# Designing a minibinder for a Streptomyces bulb-type lectin domain

The surface covered by this binder consisted mostly of beta strands, which offered backbone hydrogen bonds and hydrophobic side chains interspersed with arginines and lysines. It belonged to the target, a bulb-type lectin domain-containing protein from Streptomyces.

Target sequence: MHSDRMRITMRAGGDLVISDENGTVRWSSGTTGQNNYATFKADGELVVRSAYQHTLWSSRTGGHTGAKLVIQNDGNVTILSSGDQTLWAAGTQH

Starting 88-residue binder: LPNFYGFQVGDDPEYHVEVELELRRDGTLRVRYFLVVRGRRLPLRTAFLRRNESIEIRVGRYLVTVYVDSNGAAVLVFKELTEEELLQ

Modelled complex:
Amino acid sequence: MHSDRMRITMRAGGDLVISDENGTVRWSSGTTGQNNYATFKADGELVVRSAYQHTLWSSRTGGHTGAKLVIQNDGNVTILSSGDQTLWAAGTQH
Amino acid sequence: LPNFYGFQVGDDPEYHVEVELELRRDGTLRVRYFLVVRGRRLPLRTAFLRRNESIEIRVGRYLVTVYVDSNGAAVLVFKELTEEELLQ
């Protein structure tokens, strides 16, 4: 059995990170700013935005109604279409 | 290993829902919904899901579904209802 859990957090410095259970950062949006937030939009796009709603990072997966944000047991984080096609992956499996 | 993941649902930073997901060691998923109003986070609902269980909440035009699939993955699906769907 693997303990391949991941955490998705917004750091105080405005970086959205995916960390493993040991605290190792495995993926980062590369964003900075106070009060940044992450939103998963109804069209399947994951974005990081500033407090003034400027888009700082995007998964570029918009236009996919019914898309799913999936946190997998292997530690990967993916966005799938409603038909289960992979639209984006963090690549954080291990 | 308890982890949680908070996502903003809705684009208005002063009025939206946050969804917090915590995958617990026993294989259950704790789902917490919050209403955020002018910087205050107010709890709306808490649920605990096992494999193949789901919960859905509607907040205005937003429909937010969370489930645990047969492999134990936590899945978040977010839908914005059309005007047509709101009238139904």

Initially, the binder's first strand laid Phe7 against target Ile8, Leu46 and Leu69. Its second strand met target Arg5 and Ile71, and its seventh paired with the backbone of target Leu69 and Ile71. Each mutant was made from the best design so far, called the template. All structures and binding outcomes were computed, not measured.

Mutant 1. Our model suggested that phenylalanine 78 to asparagine greatly enhanced recognition of the target. In the seventh strand, the ring had rested on target Phe40, Lys41 and Ala42. Asparagine still met Phe40 and Ala42 and hydrogen-bonded to the Phe40 backbone, though shedding the bulky ring may have mattered more. The mutation was kept.

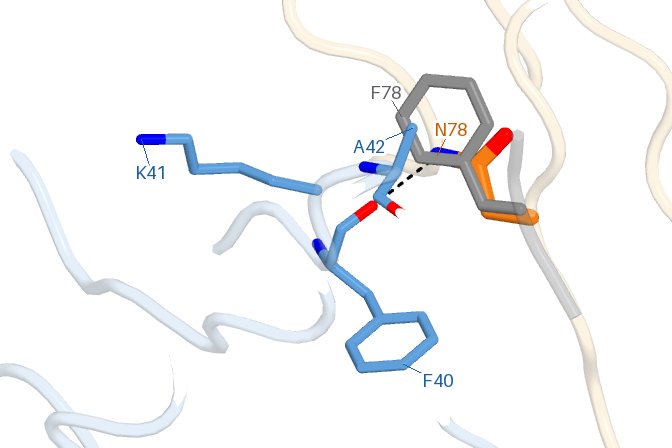
Phenylalanine 78 (gray) to asparagine (orange), with target Phe40, Lys41 and Ala42 (blue). In every panel, a dashed line is a polar contact in that particular model; the text counts only contacts that most of the models share.

Mutant 2. Should the binder carry glycine 72 to serine, the prediction ran, its affinity would fall sharply. This seventh-strand glycine had grazed target Asn73, whereas serine brushed Val70 through Asn73 without firm contact. Binder Tyr5 lost a backbone bond to target Met10, so the added side chain perhaps disturbed the wider fit.

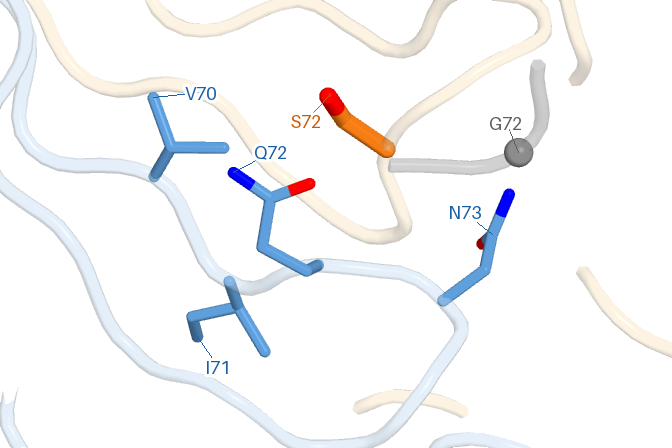
Glycine 72 to serine, with target Val70 through Asn73.

Mutant 3. As for aspartate 69 to asparagine, predicted binding improved. Neither residue touched the target steadily from the sixth strand, so direct contacts did not explain the benefit of removing the charge. Elsewhere, binder Tyr62 gained contact with target Ala42. This mutant became the template.

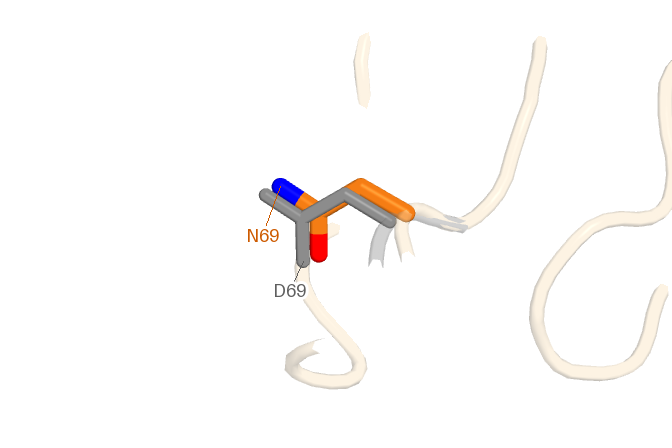
Aspartate 69 to asparagine, with no target residue near enough to draw.

Mutant 4. Relative to the template, leucine 23 to tryptophan greatly weakened the modelled association. This second-strand leucine had touched target Ile71 and made backbone bonds with Arg5 and Met6. Tryptophan lay against target His2 and Arg5 instead, probably unable to fit where leucine had.

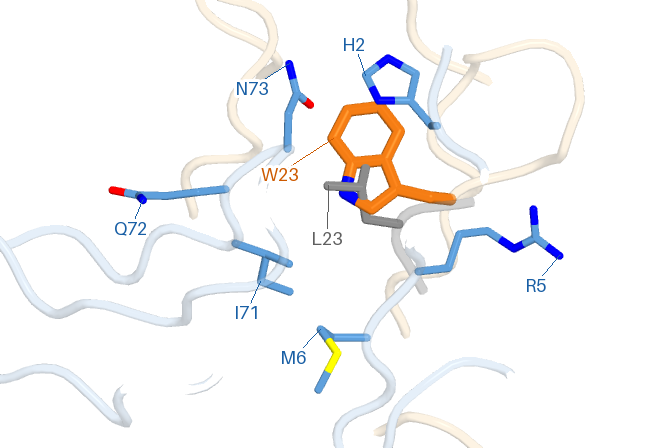
Leucine 23 to tryptophan, with target His2, Arg5, Met6 and Ile71.

Mutant 5. Against the target, leucine 23 to methionine made for a worse predicted binder. A bond to target Arg5 remained, but the Met6 pairing and Ile71 contact disappeared. Both side chains are hydrophobic, which suggested that leucine's branched shape mattered.

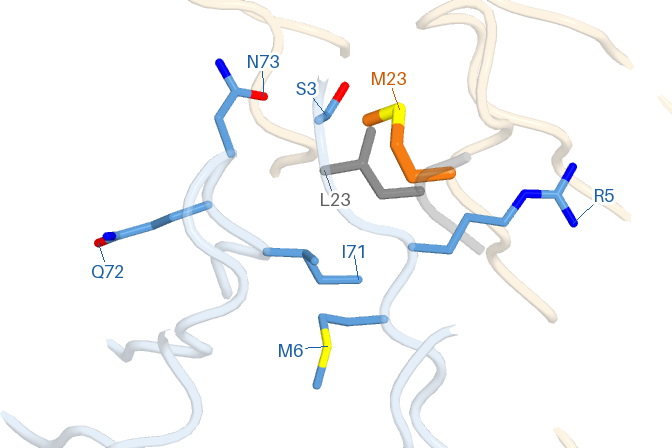
Leucine 23 to methionine, with target Arg5, Met6 and Ile71.

Mutant 6. What arginine 24 to leucine did, basically, was reduce predicted binding. This second-strand arginine had skimmed target Asp4 and Arg5, while leucine skimmed Ser3 and Arg5. Losing a positive charge near Asp4 may have hurt, although such faint contacts were thin evidence.

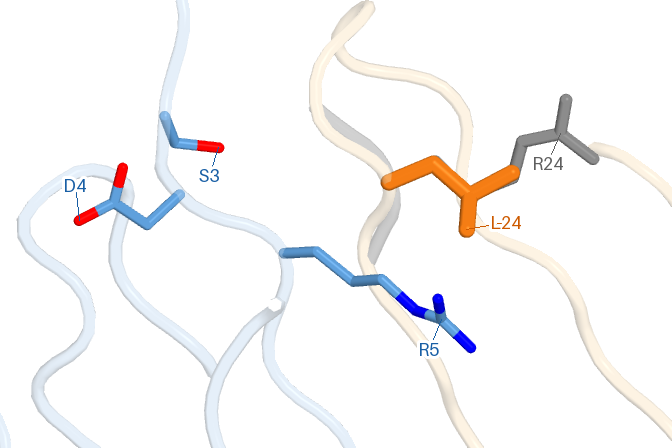
Arginine 24 to leucine, with target Ser3, Asp4 and Arg5.

Mutant 7. The model indicated that alanine 73 to asparagine greatly enhanced recognition. From the seventh strand, alanine had scarcely reached the target. Asparagine settled against target Gln72 and hydrogen-bonded to the backbone of target Asn73, plausibly securing this end of the strand. Binder Gly10 also gained a backbone bond with target Phe40. The mutation was carried forward.

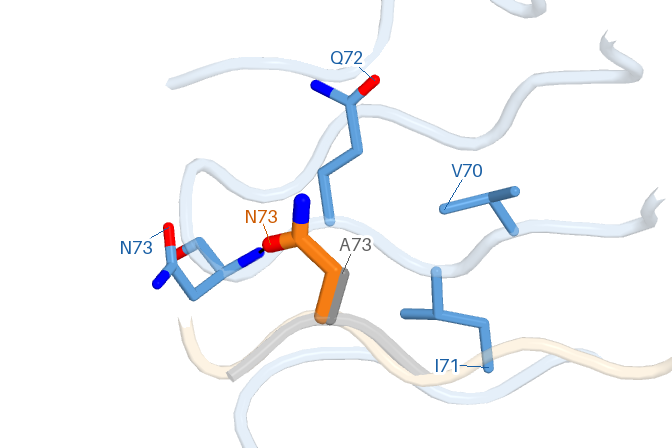
Binder alanine 73 to asparagine, with target Val70 through Asn73.

Mutant 8. With phenylalanine 7 to methionine, affinity was expected to fall. The ring had nestled among target Ile8, Ala38, Phe40 and Leu69, whereas methionine made only glancing contacts. Binder Gln8 and Gly10 lost their backbone bonds to target Phe40, suggesting that the ring helped seat the first strand.

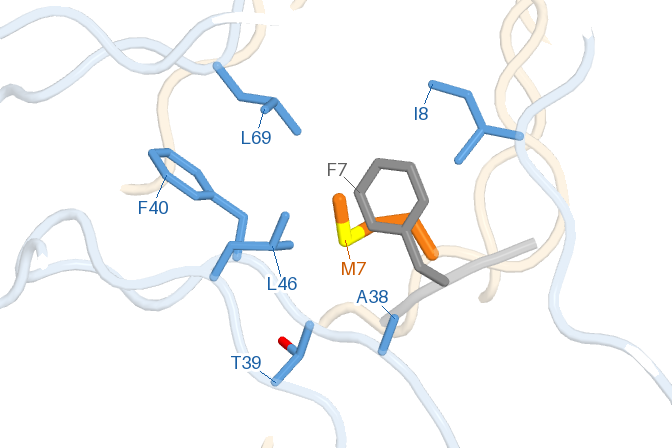
Phenylalanine 7 to methionine, with target Ile8, Ala38, Phe40 and Leu69.

Mutant 9. On the matter of valine 9 to methionine, computed binding suffered. Both first-strand residues merely brushed target Phe40, with methionine also grazing Thr39. Binder Tyr5 lost its backbone bond and Phe7 its contact with target Phe40, so the longer side chain may have displaced its neighbours.

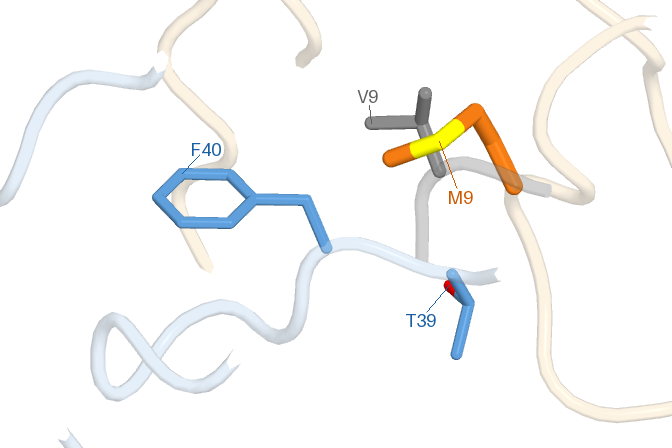
Valine 9 to methionine, with target Thr39 and Phe40.

Mutant 10. Compared with the template, leucine 21 to proline weakened the predicted association. Both residues touched target Ile71. Proline, however, lacks a backbone amide hydrogen and restricts the chain's geometry, which may have distorted the second strand.

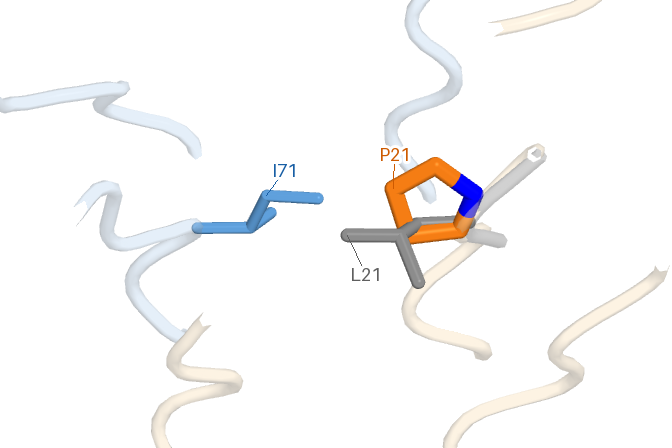
Leucine 21 to proline, with target Ile71.

Mutant 11. Asparagine 78 to proline made for an essentially unchanged binder in the model. Proline stayed against target Phe40 and Ala42 but gave up the hydrogen bond, which therefore seemed dispensable. The template retained asparagine.

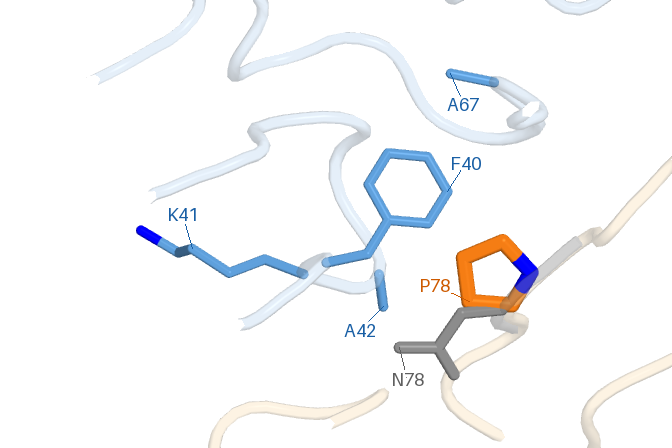
Asparagine 78 to proline, with target Phe40, Lys41, Ala42 and Ala67.

Mutant 12. What asparagine 78 to serine did was leave predicted binding about as it was. Serine lost the bond to target Phe40 and only grazed Lys41 and Ala42, so close packing here appeared unnecessary too. The template stood.

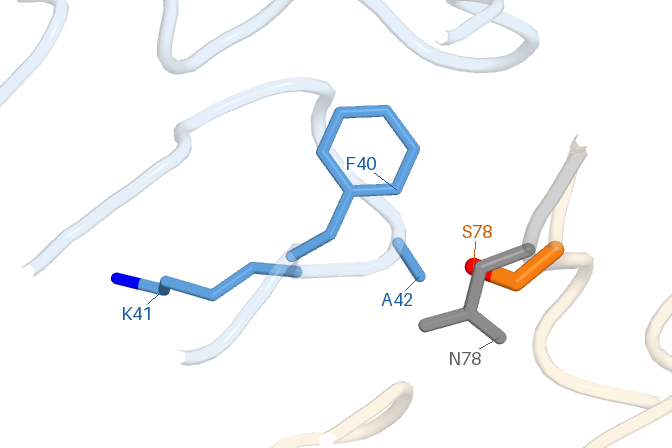
Asparagine 78 to serine, with target Phe40, Lys41 and Ala42.

Mutant 13. Our model suggested that leucine 23 to phenylalanine severely hindered recognition. Leucine's backbone bonds to target Arg5 and Met6 vanished, and the ring hardly touched Ile71. As with tryptophan, aromatic bulk seemed incompatible with this strand pairing.

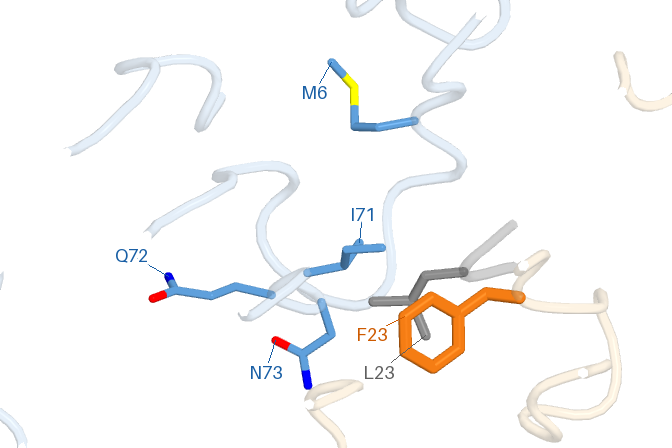
Leucine 23 to phenylalanine, with target Met6 and Ile71 through Asn73.

Mutant 14. Should the binder carry alanine 74 to phenylalanine, its predicted affinity would drop steeply. This seventh-strand position kept its backbone bond with target Ile71 and added packing against it, but the binder shifted and its Tyr5 lost the bond to target Met10. Making room for the ring apparently cost more than the new contact repaid.

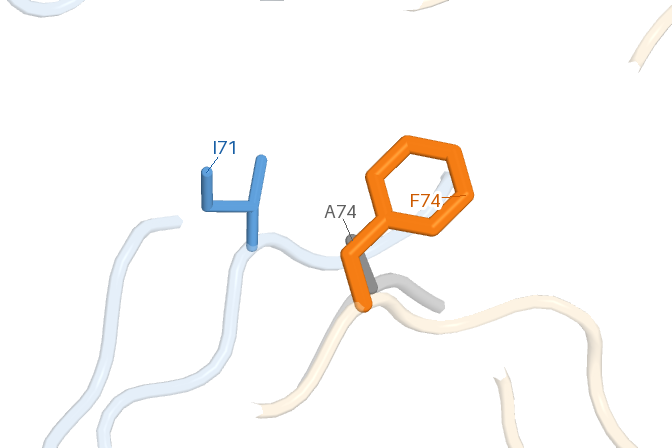
Alanine 74 to phenylalanine, with target Ile71.

Mutant 15. As for asparagine 78 to methionine, modelled binding was essentially unaffected. Methionine rested on target Lys41 and Ala42 without the bond to Phe40. Its tolerance suggested again that the original gain here came from removing phenylalanine. Asparagine stayed in the template.

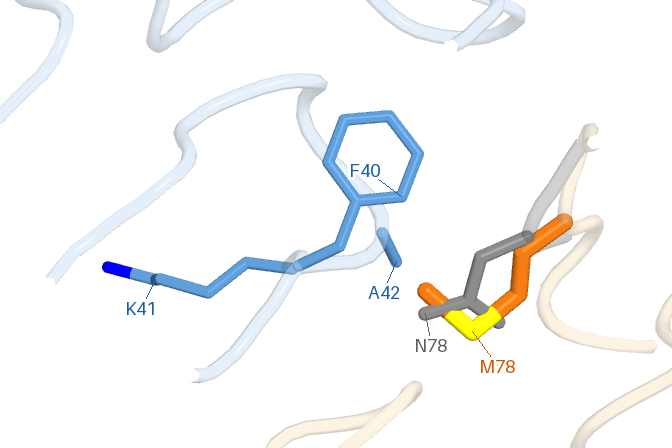
Asparagine 78 to methionine, with target Phe40, Lys41 and Ala42.

Mutant 16. Relative to the template, arginine 24 to tyrosine weakened the computed association. Tyrosine leaned on target Arg5, where arginine had only skimmed Ser3 through Arg5. Like leucine, it removed a positive charge near target Asp4, a possible shared cause.

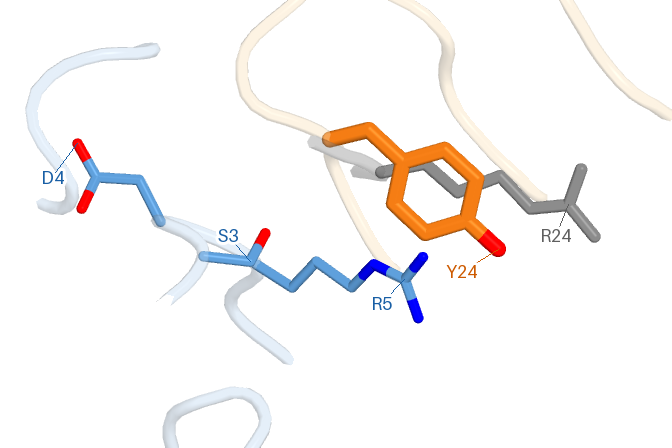
Arginine 24 to tyrosine, with target Ser3, Asp4 and Arg5.

Mutant 17. Against the target, tyrosine 5 to isoleucine made for a far worse predicted binder. This loop tyrosine had lain on target Thr9 and paired with the Met10 backbone. Isoleucine touched Met10 without that bond, and binder Gln8 and Gly10 lost theirs to target Phe40. Branching close to the backbone perhaps misaligned the whole segment.

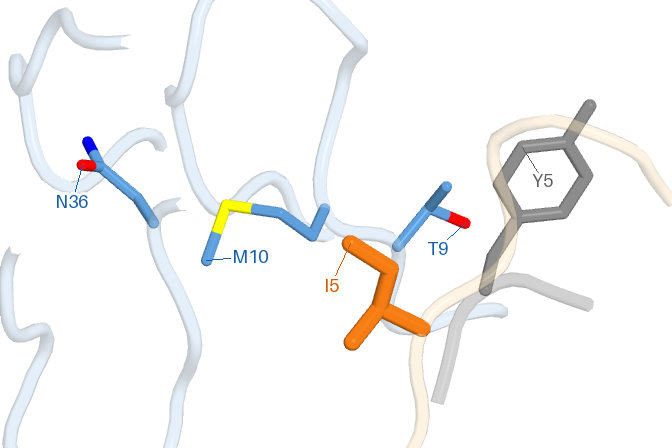
Tyrosine 5 to isoleucine, with target Thr9, Met10 and Asn36.

Mutant 18. What glutamine 8 to aspartate did was reduce predicted binding. Glutamine had rested on target Tyr37 and Thr39 and made backbone bonds with Ala38 and Phe40. Aspartate held no lasting contact, possibly because this short, charged residue is poorly suited to strands.

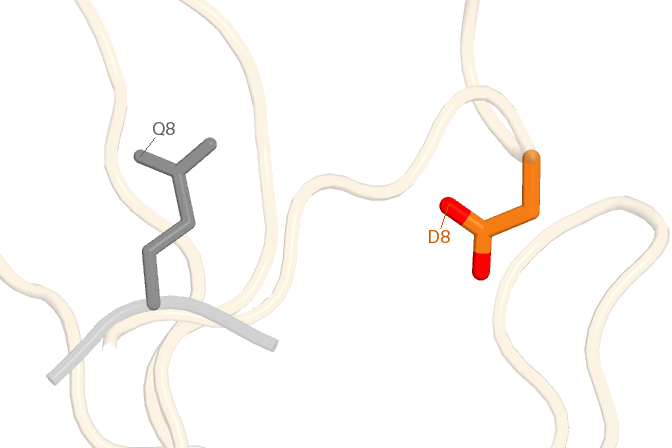
Glutamine 8 to aspartate, with the old binder laid onto the new pose and no target residue near enough to draw.

The best design was mutant 7, which combined phenylalanine 78, aspartate 69 and alanine 73 each changed to asparagine. It was predicted to bind far better than the start, with a confidently modelled interface.

Final sequence: LPNFYGFQVGDDPEYHVEVELELRRDGTLRVRYFLVVRGRRLPLRTAFLRRNESIEIRVGRYLVTVYVNSNGNAVLVNKELTEEELLQ

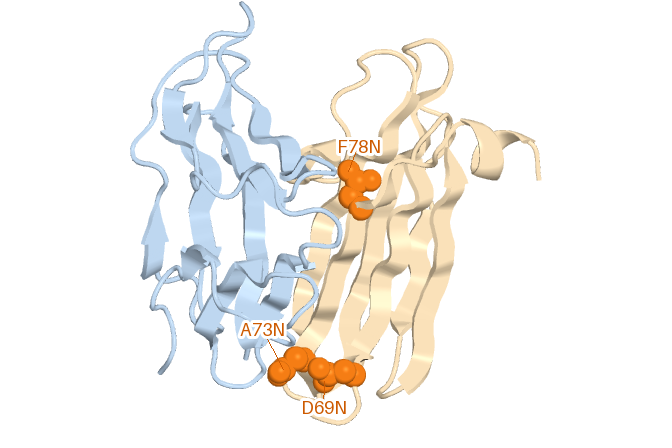
The final complex, with the target pale blue, the binder pale orange and side chains that differ from the start as orange spheres.

Overall, the predictions favored a binder that paired its backbone with the target's strands. Binder Tyr5 bonded to target Met10, Gln8 and Gly10 to target Phe40, Leu23 to target Arg5 and Met6, and Ala74 and Leu76 to target Ile71 and Leu69. Around these bonds, binder Asp11 formed salt bridges with target Lys41 and Arg49, although it was never mutated.

Among the binder side chains tried, the predictions favored aromatic rings at 5 and 7, glutamine at 8, valine at 9, leucines at 21 and 23 against target Ile71, arginine at 24, and asparagines at 69 and 73. Position 78 accepted asparagine, proline, serine or methionine. The choices to avoid were aromatic bulk at 23, 74 or 78, proline at 21, and even a side chain as small as serine's in place of Gly72.